Engineer: The target is a DUF1877 family protein from Pseudomonadota: MIAQYLLVDNNTLQQLKNCPDNARFEQLEALTQKADDGDLVDLGKLWDVLHFALTEKSATTPVPNSALSEFVVGVETFSDDEDGDFIAFCEWSQVIEIADALGQVNFSKRLDKMLMKQLRQQKIFPNGIWQGKKQALDKELLASFQELRDLYDKAVDTGANIVVSIC

The starting minibinder is: SRRESRKSGEYKKYKRILKRRNKIRKEIRKLGGRDSENVAEAAFLFYEMLKSGKVVIDALERMDSLYKKMSPEEREVLLRVIRYLAR

The two are predicted to dock like this:
């Protein structure tokens, strides 16, 4: 499962909201294919470890009222259907709140506290991520955090919404 | 490769978990800010026991303490969340 983050304007967000559940993934893939490089972030398989580094919980854990969680998994899904794809969004007002909360985070300090055994104990996705080297993982997470932070800052500045897909 | 991944049993399992997690967040958010924190902690403790497959006595005691602090509305939300997690 790979996490992708796309900047969308209000018209595109509305089109995605109106899309049938079974068509939304393909419509989103078409949008990402046409997107400018600065409007798309691909975290690959790092979404759960990034979520854990920020919140001390897996993205599979219910963490209400958390801007740090919403940064990774979005605020709301387009559909409550459990058999549908995980596609979520943050509206611009929510993007602003999330970006502000992320401005208070010392991410390097959070990485220093994180232990590979915690990833195993909490069964962080992907399976076996705790078998690698901490320093290599920290380097990847720092880069991913900064890319996603830059996307949120761009969304704040341009009035854009963010669509999150973990598929 | 996301299209190929979407057909796997692993994908179907994880997307269902993420969708349920989001539904639980919506239910707890209906309570409002501070009042939702007791429900959120109790739900987390229950979820950790479900995930591990083990009953943890300290977690049960903490959930009981939280439950005693809850309003009737908070208790109703917690029970709905617990039923949802147990499905």
């Amino acid at each position: 499962m790979i996490a992708q983050y796309l900047l969308v304007d209000n018209n595109t967000l509305q089109q995605l909201k109106n899309c049938p559940d079974n068509a939304r993934f393909e419509q989103l893939e078409a949008l990402t294919q046409k997107a400018d490089d600065g409007d798309l972030v691909d975290l690959g398989k790092l979404w759960d470890v990034l979520h854990f580094a920020l919140t001390e919980k897996s993205a599979t854990t219910p963490v209400p009222n958390s801007a740090l969680s919403e940064f990774v998994v979005g605020v709301e899904t387009f559909s409550d259907d459990e058999d549908g794809d995980f596609i979520a969004f943050c509206e611009w007002s929510q993007v602003i709140e999330i970006a502000d909360a992320l401005g208070q985070v010392n991410f390097s300090k959070r990485l220093d506290k994180m232990l590979m055994k915690q990833l195993r104990q909490q069964k962080i996705f992907p399976n076996g991520i705790w078998q690698g080297k901490k320093q290599a993982l920290d380097k990847e997470l720092l880069a991913s955090f900064q890319e996603l932070r830059d996307l949120y800052d761009k969304a704040v500045d341009t009035g854009a919404n963010i669509v999150v897909s973990i598929c | 490769s996301r299209r190929e991944s979407r057909k796997s049993g692993e994908y179907k399992k994880y997307k269902r978990i993420l969708k349920r997690r989001n539904k639980i967040r919506k239910e707890i958010r209906k309570l409002g800010g501070r009042d939702s924190e007791n429900v959120a902690e109790a739900a987390f403790l229950f979820y950790e026991m479900l995930k591990s497959g083990k009953v943890v006595i300290d977690a049960l005691e903490r959930m009981d303490s939280l439950y005693k602090k809850m309003s009737p509305e908070e208790r109703e939300v917690l029970l709905r969340v617990i039923r949802y997690l147990a499905r």

Analyst: Every structure here, and every gain, loss or tie in binding, is computed rather than measured.

Engineer: Evaluate Y14→I + N22→Q in the binder's second helix: better, worse or equivalent?

Analyst: Predicted to be better. I14 stays against target M1 and F125, giving up T60. The longer Q22 keeps target T77 and F86 and adds hydrogen bonds to the backbone of V73 and G74. Either replacement could be responsible, and both enter the working design.

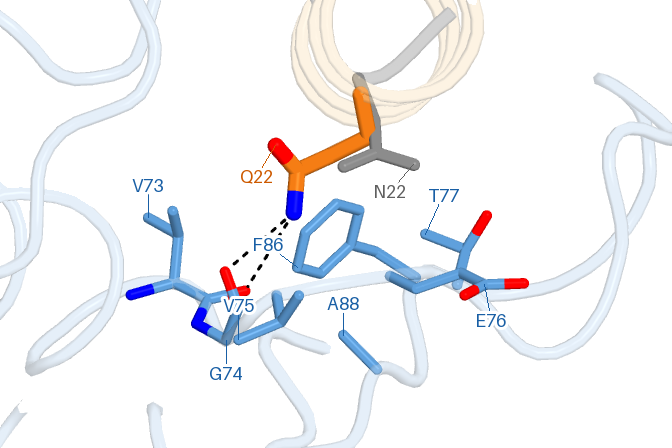
N22→Q near target V73, G74, T77 and F86, with the old side chain gray, the new one orange and target residues blue. Dashes in these pictures mark polar contacts in a single prediction; the text goes by what most predictions agree on, which may be fewer bonds.

Engineer: True or false: R6→N + R20→I weakens binding.

Analyst: True, the prediction is far weaker. R6, in the first helix, lies against target F25 and pairs with D85, whereas N6 contacts C167 instead. I20, in the second helix, still touches target E82 but cannot form a salt bridge. Removing positive charges from this acidic surface probably hurts.

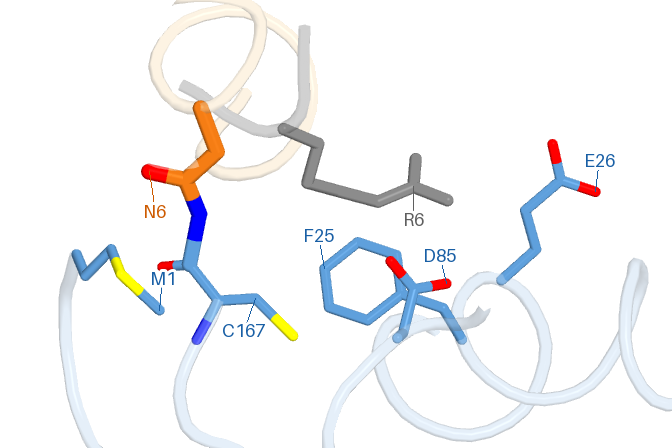
R6→N near target F25, D85 and C167.

Engineer: What happens if we go with R6→H + K19→Q + R29→Y?

Analyst: Predicted binding gets much weaker. H6 and Y29 make no lasting contact, losing target F25, D85 and N65. K19 donates hydrogen bonds to the backbone of target S79, D81, G84 and D85; Q19 keeps only D81 and D85. That acidic loop plausibly prefers lysine, though the replacements' effects cannot be separated.

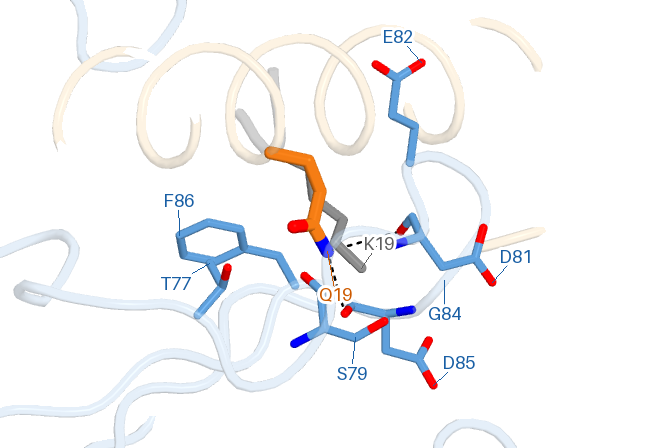
K19→Q near target S79, D81, G84 and D85.

Engineer: Is the I17→V + K26→Q variant a stronger binder?

Analyst: No, it is predicted to be weaker. Along the second helix, V17 still touches target T60, while Q26 trades lysine's salt bridge with target E76 for hydrogen bonds to T77. Those may not repay the lost charge, or the smaller valine may contribute.

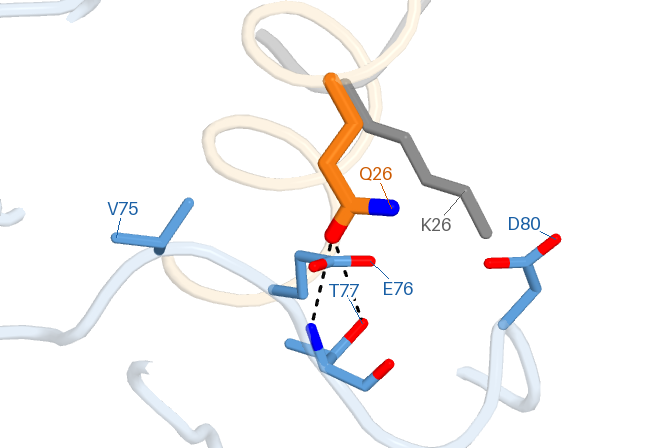
K26→Q near target E76 and T77.

Engineer: Would you expect R2→Y + L18→E to loosen the binder's hold?

Analyst: Yes, the predicted hold is far looser, and the binder cannot be placed reliably. In the working design, R2 hydrogen-bonds to target Q4 and S165 and pairs with E29, while L18 nestles among target W47, F86 and I166. Tyrosine lacks arginine's charge, and glutamate would bring a charge into an oily patch; either could be disruptive.

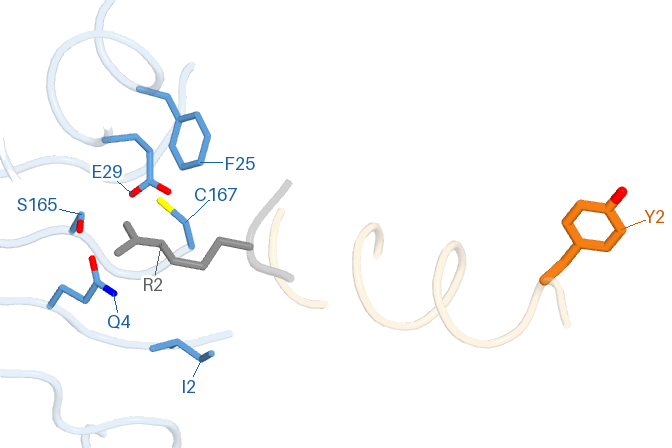
R2→Y near target Q4, E29 and S165, with the variant laid onto the earlier design's pose.

Engineer: Could Y11→R + I17→V + L18→I give a tighter hold?

Analyst: No, a much looser one is predicted. R11, in the second helix, keeps target M1 but loses tyrosine's contact with C167 and hydrogen bond to D85. V17 retains target T60, and the differently branched I18 swaps target I166 for V73. Binder R3 and R6 also leave target F25, so the damage may extend to the first helix.

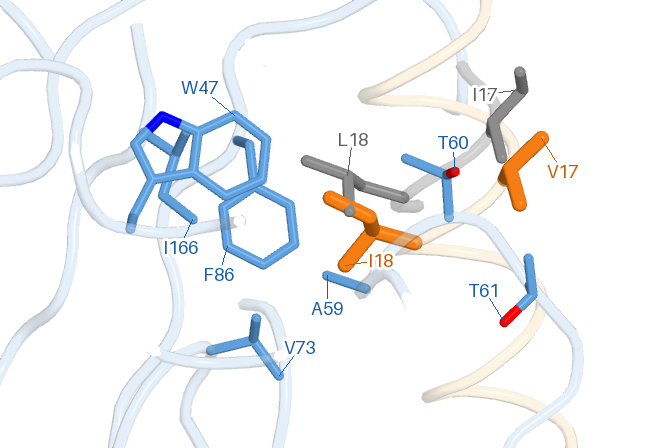
L18→I + I17→V near target W47, T60, V73, F86 and I166.

Engineer: Evaluate R3→L + Y11→R: better, worse or equivalent?

Analyst: Worse, by prediction. L3 gives up arginine's contact with target F25 and salt bridge to E26, and R11 again touches only target M1. Both designs containing R11 fall behind, which hints that tyrosine's ring and hydroxyl suit this spot, although neither isolates it.

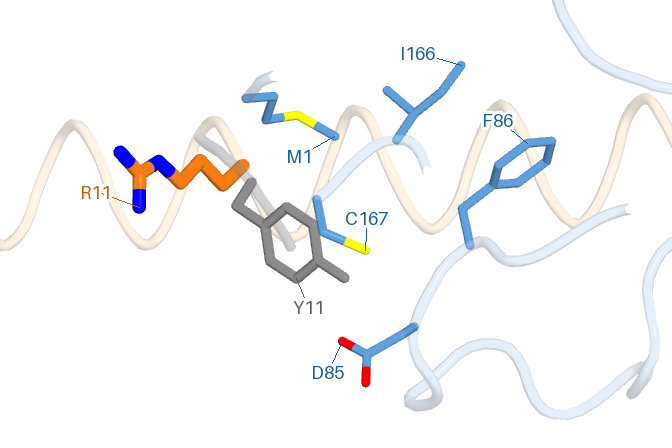
Y11→R near target M1, D85 and C167.

Engineer: True or false: R21→N + R25→Y + E37→K weakens binding.

Analyst: True, it is computed to be weaker. N21 hydrogen-bonds to the backbone of target A59 and T60, where arginine reaches A59 and T61. Y25 lies along target P62, V63 and P64, forfeiting hydrogen bonds to N65 and S69. In the third helix, K37 loses glutamate's salt bridge to target K57, which might now repel it.

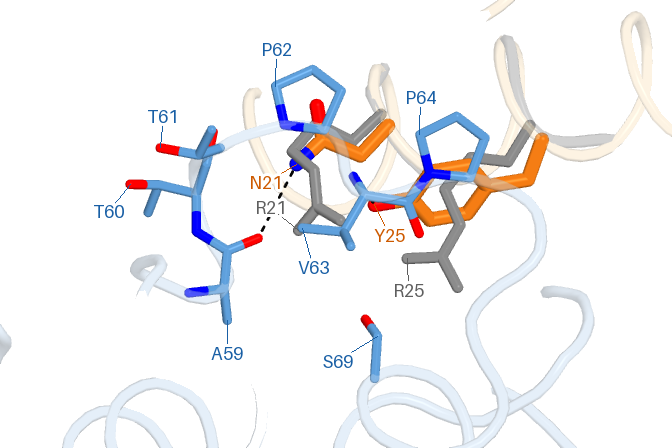
R25→Y + R21→N near target A59, T60, P62, V63 and P64.

Engineer: What happens with R21→N + Q22→N + E27→K?

Analyst: Predicted binding improves, and this becomes the working design. N21 again bonds to the backbone of target A59 and T60, suggesting that the previous setback owes more to Y25 or K37. Position 22 regains its original asparagine, now hydrogen-bonded to target T77 rather than V73 and G74. Neither E27 nor K27 has a persistent contact, but the added positive charge may suit this acidic target.

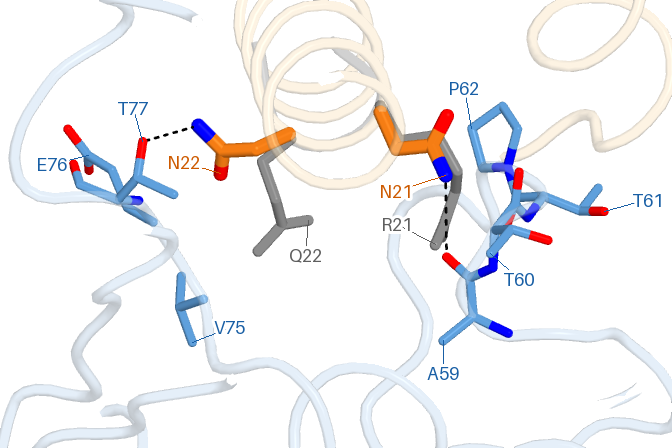
R21→N + Q22→N near target A59, T60, E76 and T77.

Engineer: Is the N21→E + R25→W variant a stronger binder?

Analyst: No, it is predicted to be far weaker. E21 only grazes the target's A59–P62 loop and lacks asparagine's hydrogen-bond donor. W25 keeps target V63 and P64 and adds P62. The lost backbone bonds and a more negative binder may outweigh that extra contact.

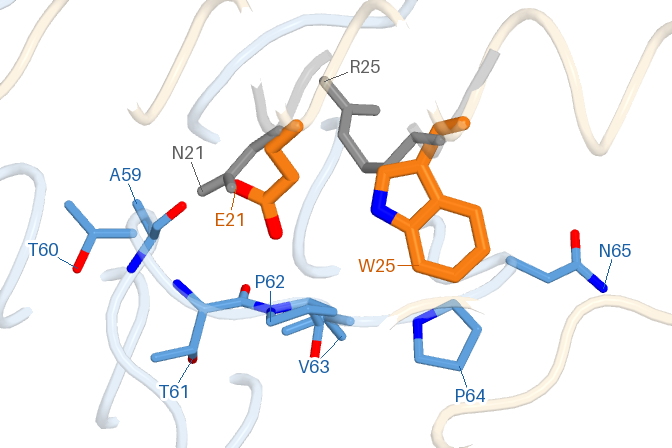
R25→W + N21→E near target A59, T60, P62, V63 and P64.

Engineer: Would you expect I17→F + N22→R + K51→N to loosen the hold?

Analyst: Yes, greatly, in the prediction. F17 sits against target P62, V63 and P64 instead of T60. R22 exchanges hydrogen bonds with target T77 for salt bridges to E76 and D80, while N51, in the third helix, loses the bridge to target E82. The bulkier side chains may push the binder out of position.

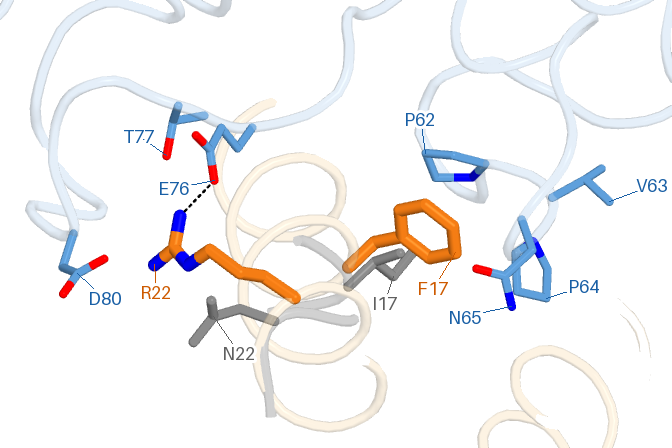
N22→R + I17→F near target P62, V63, P64, E76 and D80, with the old binder laid onto the new pose.

Engineer: Could R2→T + R6→S + R29→Y give a tighter hold?

Analyst: No, the modelled hold is far looser. T2 and S6 have no stable contacts, so the first helix loses both arginines' links to target F25 and their bridges to E29 and D85. Y29 touches target N65 instead of pairing with E70. Short, neutral side chains seem unable to anchor that first helix.

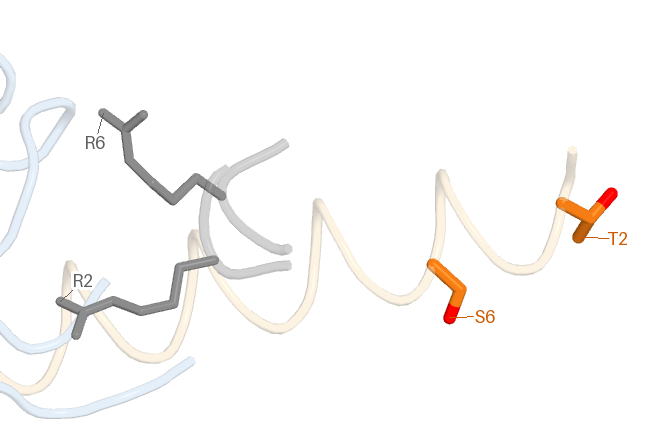
R2→T + R6→S, with the old binder laid onto the new pose and no target residue close enough to draw.

Engineer: Evaluate R2→V + F44→K: better, worse or equivalent?

Analyst: Predicted to be far worse. V2 keeps none of arginine's contacts, and neighbouring R3 and R6 slip from target F25. In the third helix, K44 loses phenylalanine's nonpolar contact with target P62. Every design replacing R2 suffers badly, though always alongside other replacements.

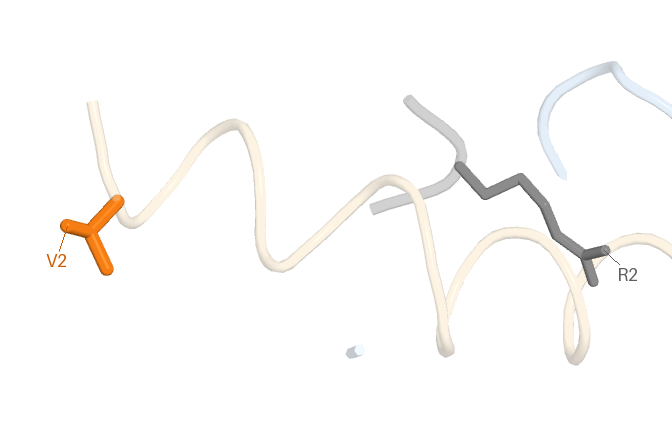
R2→V, with the old binder laid onto the new pose and no target residue close enough to draw.

Engineer: True or false: A42→S + A86→L weakens binding.

Analyst: False, it is predicted to be stronger, and both join the working design. These binder positions, in the third and fifth helices, have no sustained target contact before or after. Elsewhere, binder N22 gains target F86 and loses E76, among other shifts, but the contacts don't explain the gain.

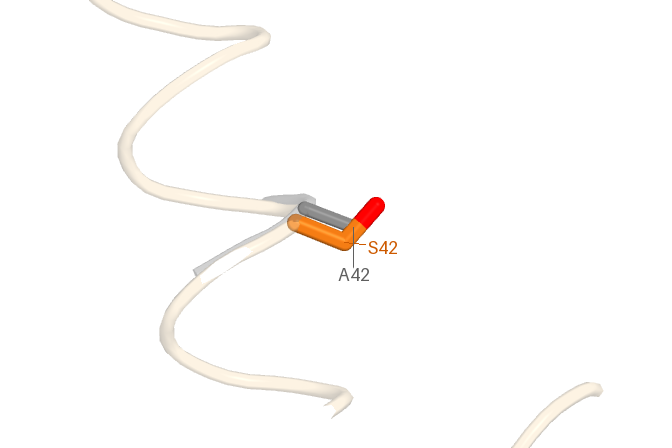
A42→S, with no target residue close enough to draw.

Engineer: What happens if we go with K15→R + I17→E?

Analyst: Predicted binding gets much weaker. K15 hydrogen-bonds to the backbone of target D83 and rests against G84 and D85, whereas R15 merely brushes that loop. E17 still meets target T60, but puts a charge where a nonpolar group sits. Binder Y11 also loses target D85 and C167. Keeping position 15 positive does not rescue this pair.

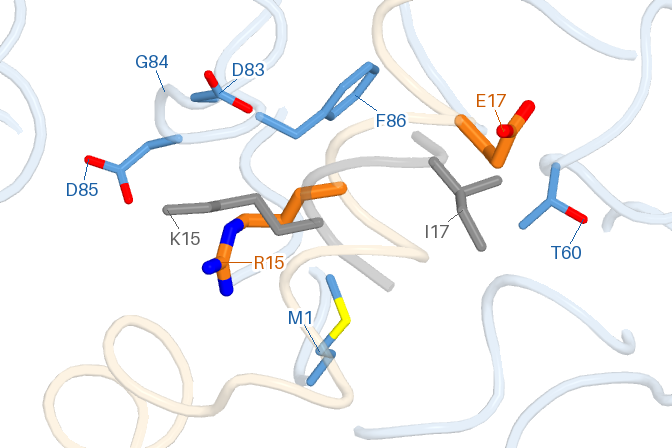
K15→R + I17→E near target T60, D83, G84 and D85.

Engineer: Which design is best overall?

Analyst: The one carrying Y14→I + R21→N + E27→K + A42→S + A86→L, with position 22 back at asparagine. It is predicted to bind far better than the start, with a confidently modelled interface.

Its sequence is: SRRESRKSGEYKKIKRILKRNNKIRKKIRKLGGRDSENVAESAFLFYEMLKSGKVVIDALERMDSLYKKMSPEEREVLLRVIRYLLR

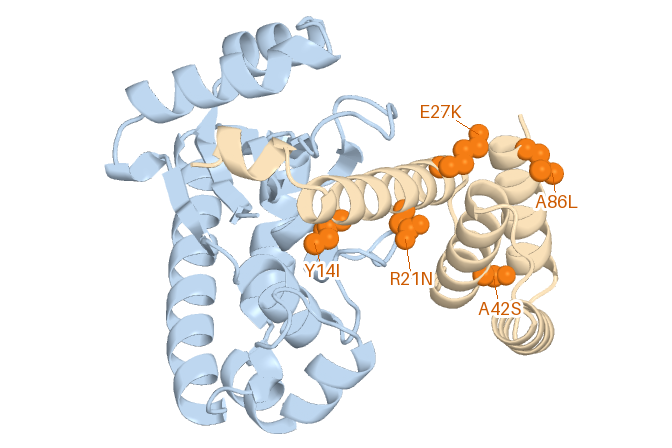
The final complex, with the target pale blue, the binder pale orange and side chains differing from the start as orange spheres.

Engineer: What does this target want from a binder?

Analyst: The predictions favor positive side chains facing its acidic surface. Binder R2, R3 and R6 pair with target E29, E26 and D85; K15 and K19 bond to the backbone of its S79–D85 loop; and K26 and K51 meet target E76 and E82.

They also favor well-fitting hydrophobic groups: binder L18 against target W47, F86 and I166, Y11 and I14 by M1, I17 on T60, and F44 on P62. Small amides suit binder positions 21 and 22.

Since replacements come in groups, the warnings are inferences: avoid removing the first helix's arginines, putting glutamate at binder positions 17, 18 or 21, or placing aromatic rings at 17, 25 or 29.